# Mutating an antibody Fv against a DUF1904 protein

The starting design was an antibody Fv that sat across a helical face and an adjoining loop of the DUF1904 domain-containing protein from Fictibacillus arsenicus. No experiment backs the structures or binding outcomes here; all are predictions.

Target sequence: MPFIRFTGFNRETLEIFAPSLIEKIATIANIQKDTIKLELHKTEPLTQSPPSIEILIFPRDQQTFDSLSSLIYEILSKYGYTNVHIFFQLLSPLLYYKNGVSIDESIYFKKFNS

Starting design: VH: QVQLQQSDAELVKPGASVKISCKASGYTFTVFWMHWAKQKPEQGLEWIGYIDPLDDETKYNEKFKGKATLTADKSSSTAYMQLNSLTSEDSAVYFCKRFVKDHWGQGTTLTVSS VL: DIQMTQSPASLSVSVGETVTITCRASENVGEGLAWYQQKQGKSPQLLVYAASNLADGVPSRFSGSGSGTQYSLKINSLQSEDFGSYYCQHYLGGPHTFGGGTRLEIK

Co-folded model of the target and the binder:
Amino acid sequence: MPFIRFTGFNRETLEIFAPSLIEKIATIANIQKDTIKLELHKTEPLTQSPPSIEILIFPRDQQTFDSLSSLIYEILSKYGYTNVHIFFQLLSPLLYYKNGVSIDESIYFKKFNS
Amino acid sequence: QVQLQQSDAELVKPGASVKISCKASGYTFTVFWMHWAKQKPEQGLEWIGYIDPLDDETKYNEKFKGKATLTADKSSSTAYMQLNSLTSEDSAVYFCKRFVKDHWGQGTTLTVSS
Amino acid sequence: DIQMTQSPASLSVSVGETVTITCRASENVGEGLAWYQQKQGKSPQLLVYAASNLADGVPSRFSGSGSGTQYSLKINSLQSEDFGSYYCQHYLGGPHTFGGGTRLEIK
Repeated sequence: MPFIRFTGFNRETLEIFAPSLIEKIATIANIQKDTIKLELHKTEPLTQSPPSIEILIFPRDQQTFDSLSSLIYEILSKYGYTNVHIFFQLLSPLLYYKNGVSIDESIYFKKFNS
Repeated sequence: QVQLQQSDAELVKPGASVKISCKASGYTFTVFWMHWAKQKPEQGLEWIGYIDPLDDETKYNEKFKGKATLTADKSSSTAYMQLNSLTSEDSAVYFCKRFVKDHWGQGTTLTVSS
Repeated sequence: DIQMTQSPASLSVSVGETVTITCRASENVGEGLAWYQQKQGKSPQLLVYAASNLADGVPSRFSGSGSGTQYSLKINSLQSEDFGSYYCQHYLGGPHTFGGGTRLEIK
């Protein structure tokens, strides 16, 4: 399910590392690769701002978020992005709808609490 | 907790090859790069290269191309460095490390002596 | 490749003094610079990453600064446990080149 939104990044550079990033995120988060949505957001910053990555994701334990952040930083530093801010926006499965139907909360908690 | 356990010290003759191991535990081995460094007595650190255990992609310091070969075994969570055509200049302590988060192996001393 | 020039090569100082170690890159490495401490017979340990961020558990008497091509590690009120070797390293792309090191010795 995660949406991963890049602000302040170069499209060509993102396209180079995206396949490796998707594979590693899928492994750490224990999800299928085709559920991961990478997006480039074009903005005009009004103040000096670092490149940033906003990750919309269902709840996970802290170790998963720490591993995701470390992984992303490792890849990004290779391509010159050494001052990147990463933050997570937690979504509720009960408030996430596909074709008008929400995700079943009991299935979600069983998958990530066992 | 993250641990990088390296193989024991080696005493070898000039012209031989050696394979140094680095067994990782406490994290997802396949998603993080493994780096290698060399330190001769009374000299500084030299970066040798890294391997991405996910797809076996490697990058080497030009100085070590042809000297070092980096491999990884996903099933045992172990990274390897093979050093070929050994000379006395290869006598050093060799470290494995993760780049993100500061985790180093304990070092493997290689002595090349006739 | 990016060359890292570290100075001084060695320094003899007393407990309580303030020390500054410098590192110059041959090219702009931005904030892609780290500092390590190494005690004799031990693996290096990270002090500073991204030029100025202290690693977990590092005392506040250590500070990193700089950007572009000029970087410094400062140690205020030197303690007896601070003696050893110090290395800078750039990590912007590759190779991840180390500086030549600074040996910090008790006077």

Numbering is sequential along each chain. The heavy chain covered the helices: its V31 lay against target K24, T27 and I28, its F32 against S67, S70 and L71, and its W33 against E74 and K78. Heavy-chain D52 and E57 formed salt bridges with target K24 and K78, respectively. Light-chain Y91 hydrogen-bonded to target Y73, and light-chain L92 rested on the target loop at G80.

Each mutant was built from, and compared with, the best design so far, called the reference.

## Heavy-chain K101Y + light-chain Y91W

This mutant was predicted to bind worse. Heavy-chain K101 in CDR-H3 had only grazed target S70, whereas light-chain Y91 in CDR-L3 had hydrogen-bonded to Y73 and leaned on S77 and T82. Tryptophan is bulkier and lacks the hydroxyl, but the mutant could not be placed reliably, and either mutation might have been responsible.

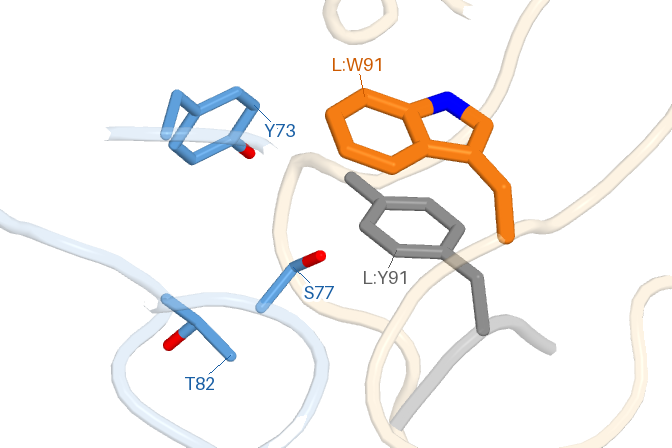
Light-chain Y91W beside target Y73, S77 and T82, with the old side chain gray, the new one orange and target residues blue. These views use one predicted model apiece and draw its polar contacts as dashes; the description keeps to bonds found in a majority of the models.

## Heavy-chain T30Y+F32H

Computed binding went down with T30Y+F32H. In CDR-H1, T30 had brushed target K24 and T27, while F32 had covered S67, S70 and L71. A more polar histidine may suit the surface around L71 poorly, although no dependable pose emerged to support that reading.

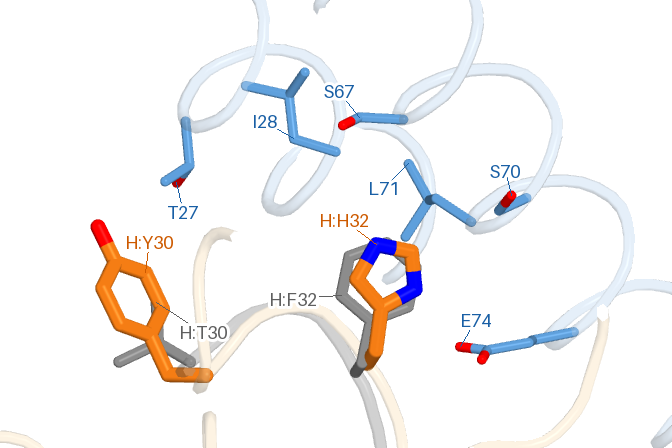
Heavy-chain T30Y+F32H with target T27, I28, S67, S70, L71 and E74.

## Heavy-chain L54M + light-chain G30N

Predicted binding was greatly improved, and this mutant became the reference. Heavy-chain M54 in CDR-H2 lay against target E23 and K24, as leucine had. In CDR-L1, light-chain G30 had made no lasting contact, but N30 hydrogen-bonded to the backbone of target G80 and made a backbone hydrogen bond with T82. This new hold on the target loop is a plausible explanation, though the mutations were not tested separately.

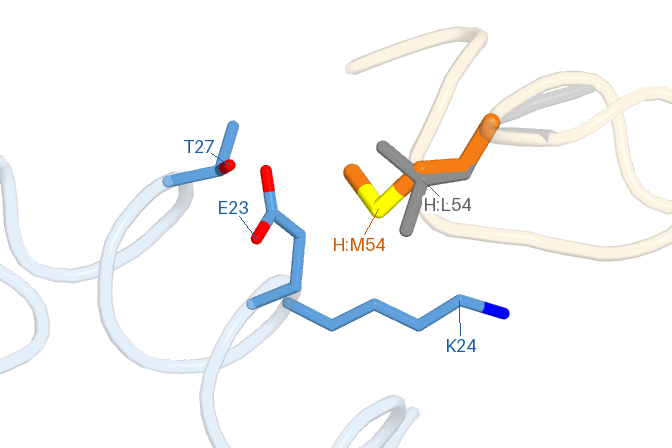
Heavy-chain L54M next to target E23, K24 and T27.

## Light-chain A50L

A50L was expected to reduce affinity sharply. The CDR-L2 alanine had been just within reach of target Y73 and T82, and with leucine the complex had no trustworthy pose. There was probably too little room for a larger, branched side chain.

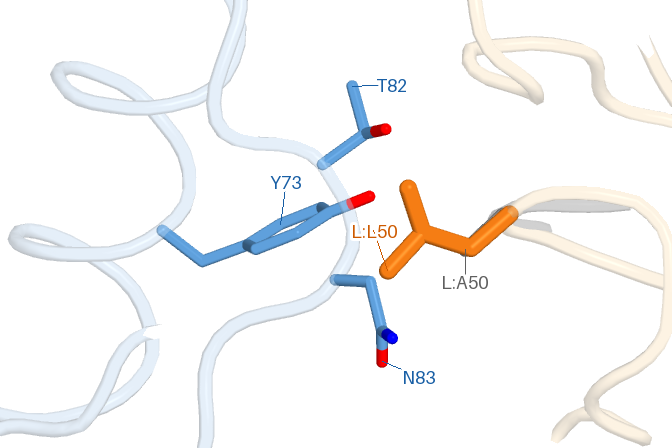
Light-chain A50L laid onto the earlier design's pose, with target Y73, T82 and N83.

## Light-chain G93Q

Computed binding fell steeply with G93Q. This CDR-L3 glycine had skimmed target S77 and K78, and glutamine skimmed only K78. So small a contact change does not explain so large a loss.

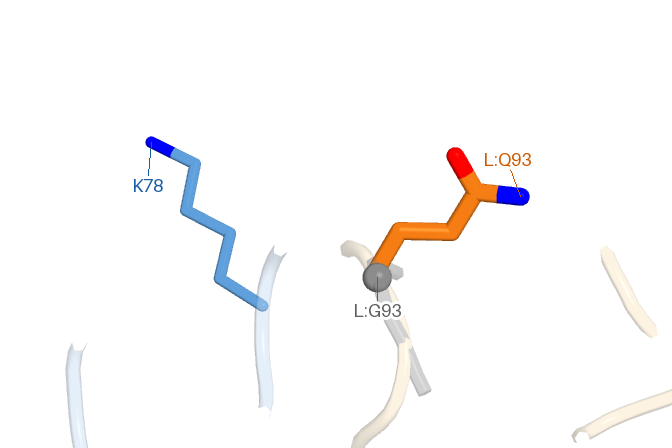
Light-chain G93Q near target K78.

## Heavy-chain E57D

E57D was predicted to bind better and was carried forward. Both acids formed a salt bridge from CDR-H2 to target K78. Aspartate is shorter by a methylene, so it may hold the same charge pair with less flexibility to lose on binding.

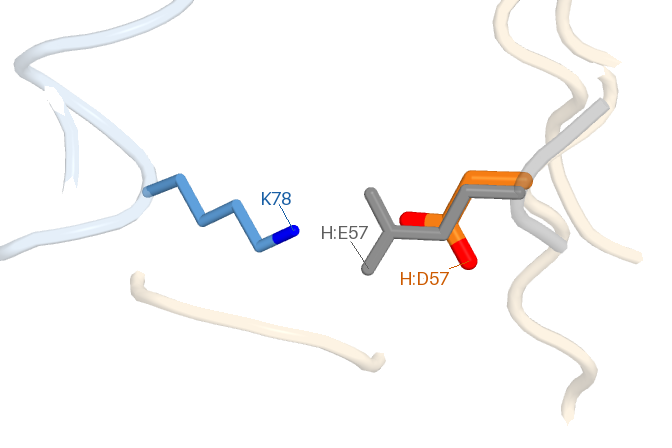
Heavy-chain E57D with target K78.

## Heavy-chain T30K + light-chain G93K

Predicted binding was essentially unchanged, so the reference stayed. Both lysines remained peripheral, heavy-chain K30 grazing target T27 and light-chain K93 grazing T82.

Elsewhere, heavy-chain F32 reached target I28, while heavy-chain V100 left S70 and E74. Light-chain N30 traded its hydrogen bond to target G80 for contact with N83, and light-chain Y91 gained a backbone hydrogen bond with Y73. These shifts may have cancelled out.

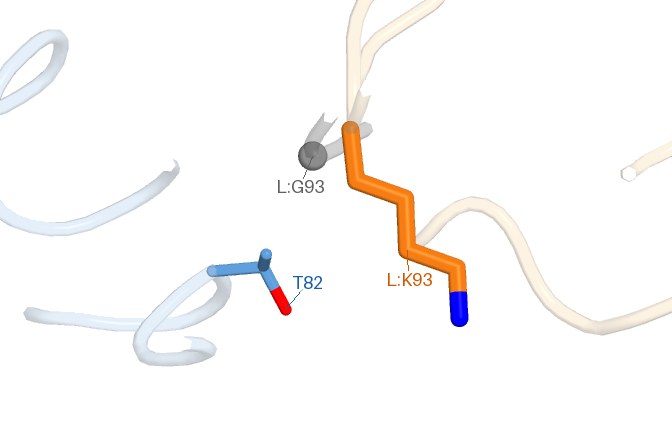
Light-chain G93K near target T82, with the old binder laid onto the new pose.

## Heavy-chain V31I+F32A

This mutant was predicted to bind far worse. V31 had made a backbone hydrogen bond with target K24 and nestled among K24, T27, I28 and L71, with F32 alongside on S67, S70 and L71. No reliable pose was found for the mutant. Removing the ring may have hollowed out this partly hydrophobic patch, and isoleucine may have crowded the valine's site.

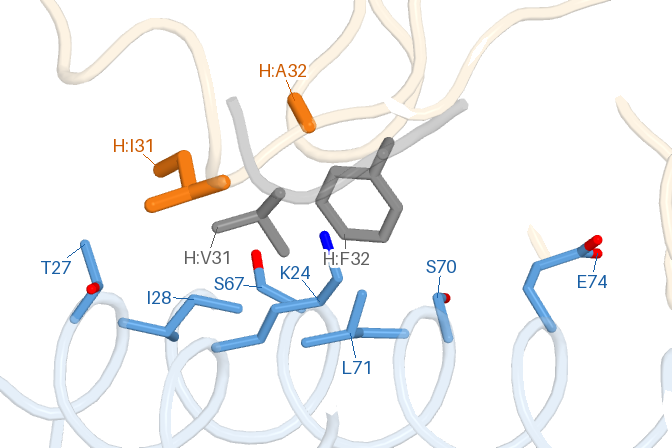
Heavy-chain V31I+F32A among target K24, T27, I28, S67, S70 and L71.

## Heavy-chain W33Y+V100N

W33Y+V100N reduced predicted binding. In CDR-H1, Y33 kept tryptophan's backbone hydrogen bond to target E74 and its contact with E74 and K78. In CDR-H3, V100 had sat on target S70 and E74, but N100 lay against Y73, and heavy-chain F99 met E74. A polar amide may be a poor substitute for valine's compact nonpolar surface, but the smaller ring at 33 could also have contributed.

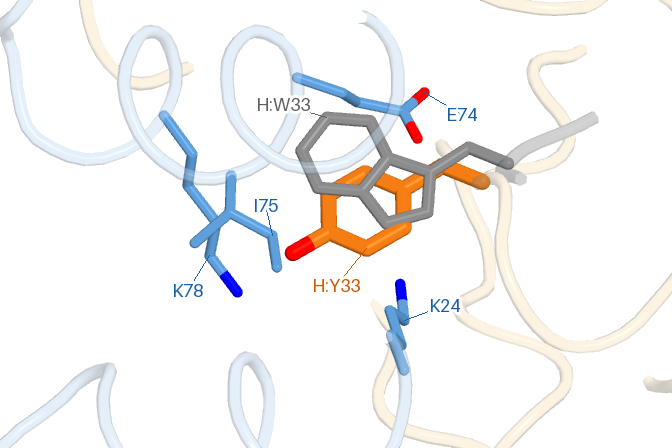
Heavy-chain W33Y with target K24, E74, I75 and K78.

## Heavy-chain W33Y

On its own, W33Y also sent computed binding down. The backbone hydrogen bond and packing with target E74 survived, but contact with K78 was lost. In this background, the broader tryptophan ring probably covered the lysine's aliphatic stem better.

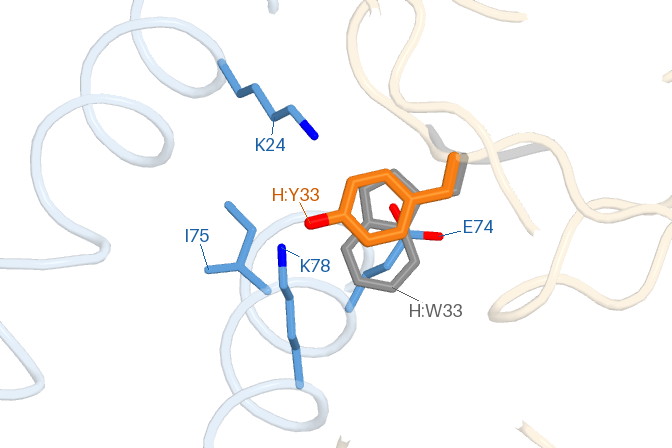
The single heavy-chain mutation W33Y beside target K24, E74, I75 and K78.

## Light-chain Y91N+L92Y

This pair was expected to enhance affinity and joined the reference. N91 kept the hydrogen bond to target Y73 but gave up the ring's packing against Y73 and S77. Y92 covered both G80 and T82, where leucine had reached only G80.

Target T82 also gained a backbone hydrogen bond with light-chain V29 and a hydrogen bond with light-chain N30, and heavy-chain F99 settled against E74. Moving the aromatic bulk along CDR-L3 may have seated the light chain more snugly on the target loop.

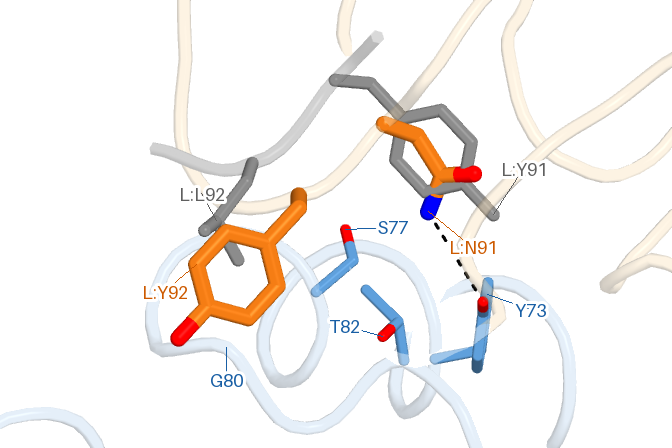
Light-chain Y91N+L92Y with target Y73, S77, G80 and T82.

## Heavy-chain F32I+D52E

Computed binding dropped heavily with F32I+D52E. I32 still met target S70 and L71 but missed S67, and E52 in CDR-H2 touched K24 without aspartate's salt bridge. Heavy-chain V31 and W33 lost their backbone hydrogen bonds, and heavy-chain M54 came off target K24.

New contacts, including a hydrogen bond from heavy-chain H35 to target E74, evidently did not compensate. Preserving hydrophobicity and charge was not enough, which suggests that shape and reach mattered at one or both positions.

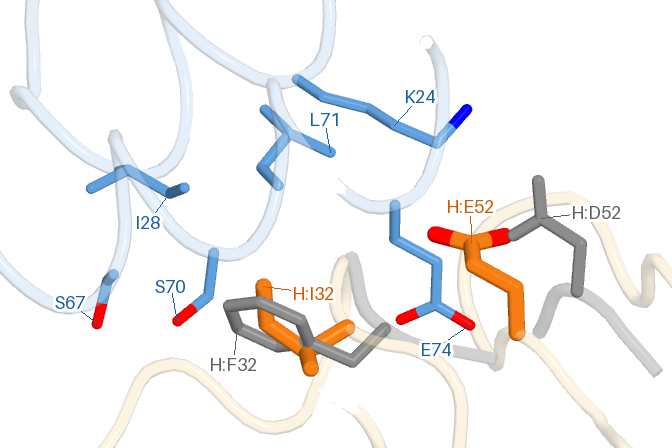
Heavy-chain F32I+D52E with target K24, I28, S67, S70, L71 and E74.

## Heavy-chain W33Y + light-chain P95R

Computed binding went up, and both mutations were kept. Heavy-chain Y33 retained the backbone hydrogen bond to target E74 and lay against E74 and K78. Neither proline nor arginine at light-chain 95, in CDR-L3, made a persistent target contact, and light-chain N30 lost a hydrogen bond to T82.

The contacts do not account for the gain. W33Y alone had been unfavorable in an earlier reference, so an indirect effect of R95 or the intervening light-chain Y91N+L92Y may have made the difference.

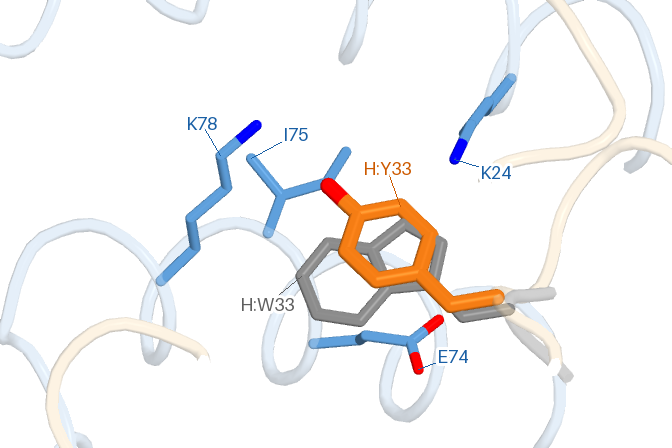
Heavy-chain W33Y among target K24, E74, I75 and K78.

## Heavy-chain G26S+Y33K

Predicted binding was reduced by G26S+Y33K. In CDR-H1, S26 lost glycine's faint contact with target Q63. K33 held on to E74 but left K78 and put a positive charge near target K24.

Heavy-chain D57 also lost its salt bridge to target K78, which now had heavy-chain K59 nearby, and light-chain V29 and Y92 let go of T82. Repulsion from the target's lysines is a likely contributor.

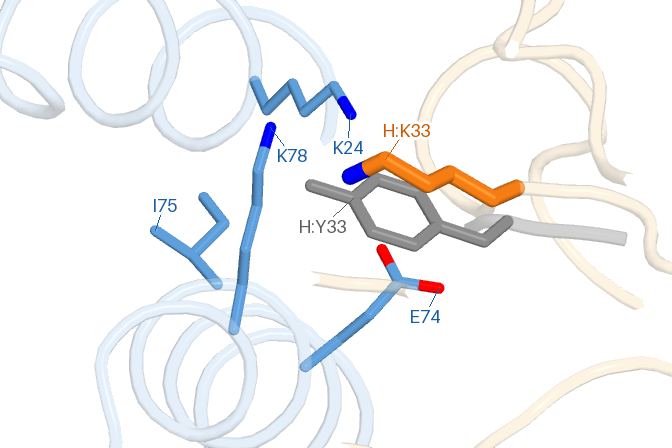
Heavy-chain Y33K with target K24, E74, I75 and K78.

## Light-chain E31R+G93N

E31R+G93N left computed binding about level and was not adopted. R31 in CDR-L1 rested on target N83 as glutamate had, despite the reversed charge. N93 preserved the backbone-to-backbone hydrogen bond that G93 now made with target S77 and added a bond to the backbone of G80.

Heavy-chain K101 gained a salt bridge with target D66 and light-chain N30 regained its bond to T82, while heavy-chain Y33 slipped off K78. The added polar contacts brought no net predicted benefit, perhaps because such groups must shed water to pair.

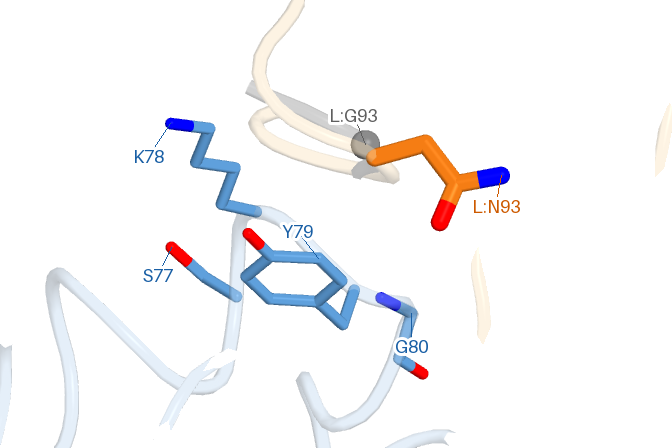
Light-chain G93N beside target S77, K78, Y79 and G80.

## Light-chain G93P

The G93P mutant was predicted to bind worse. The main-chain hydrogen bond with target S77 disappeared, leaving only glancing contact with S77 and K78. Proline has no amide hydrogen and restricts the backbone, either of which could explain the loss.

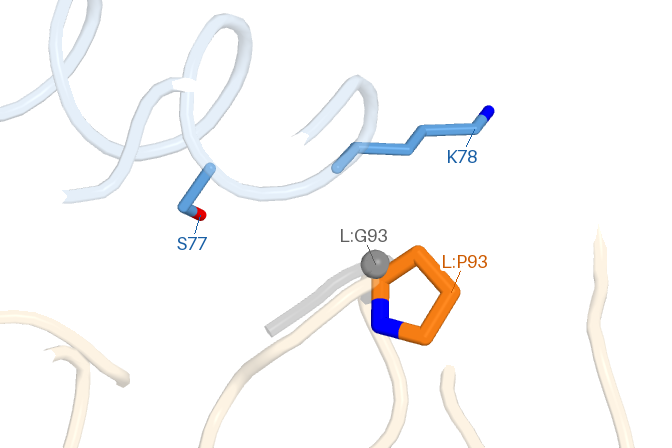
Light-chain G93P near target S77 and K78.

## Heavy-chain T28G+Y50S

These mutations were expected to reduce affinity. G28 in CDR-H1 lost threonine's light touch on target T27 and I28, and S50 in CDR-H2 lost tyrosine's hydrogen bond to K78, presumably because its hydroxyl could not reach that far.

Heavy-chain Y33 switched from packing against target K78 to hydrogen-bonding with it, heavy-chain H35 bonded to E74, and heavy-chain V31 lost its packing with K24. The decline cannot be assigned to either mutation alone.

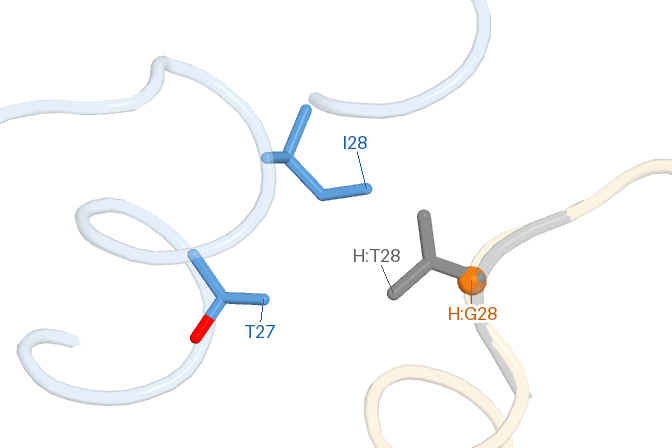
Heavy-chain T28G with target T27 and I28.

## Heavy-chain M54Y

Predicted binding was about the same with M54Y, so methionine stayed. Tyrosine lay against target E23 and K24 as methionine had and added a hydrogen bond to E23. That bond may have been worth little more than the bonds to water it replaced.

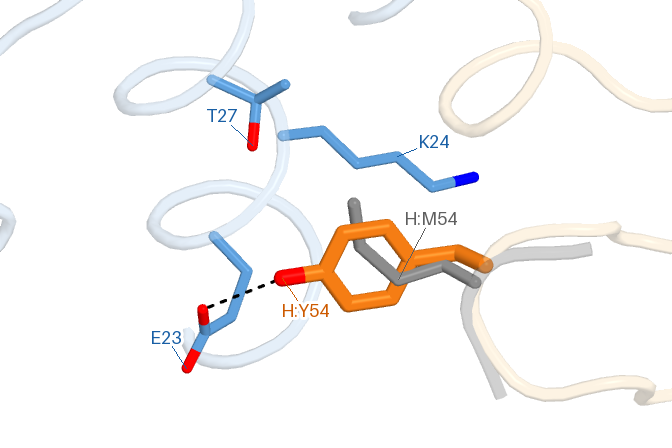
Heavy-chain M54Y next to target E23, K24 and T27.

## The resulting design and what the target wants

The best design carried heavy-chain W33Y+L54M+E57D and light-chain G30N+Y91N+L92Y+P95R. It was predicted to bind far better than the start, with a confidently modelled interface.

Final design: VH: QVQLQQSDAELVKPGASVKISCKASGYTFTVFYMHWAKQKPEQGLEWIGYIDPMDDDTKYNEKFKGKATLTADKSSSTAYMQLNSLTSEDSAVYFCKRFVKDHWGQGTTLTVSS VL: DIQMTQSPASLSVSVGETVTITCRASENVNEGLAWYQQKQGKSPQLLVYAASNLADGVPSRFSGSGSGTQYSLKINSLQSEDFGSYYCQHNYGGRHTFGGGTRLEIK

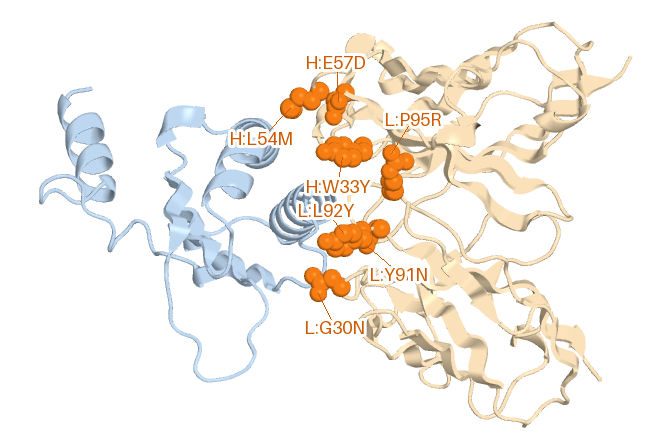
The whole final complex, with the target pale blue, the binder pale orange and side chains that differ from the start as orange spheres.

On the target's helices, the predictions favored nonpolar packing from heavy-chain V31, F32 and V100, although these were only mutated alongside other positions. They also favored an aromatic ring at heavy-chain 33 over target E74 and K78, with the choice of tryptophan or tyrosine depending on context. Target K24 and K78 were best met by short acids at heavy-chain 52 and 57, with heavy-chain Y50 also reaching K78. Methionine and tyrosine served about equally at heavy-chain 54.

Around the target loop from G80 to N83, the favored light-chain combination was a hydrogen-bonding asparagine at 30, a smaller polar residue at 91 and an aromatic at 92. Light-chain 50 did better kept small. Glycine sufficed at light-chain 93, where lysine and asparagine were tolerated in paired mutants but glutamine and proline lowered computed binding.

The predictions argued against a positive charge near target K24 and K78, against stripping the rings from heavy-chain 32, 33 or 50, and against assuming that an extra hydrogen bond will raise affinity.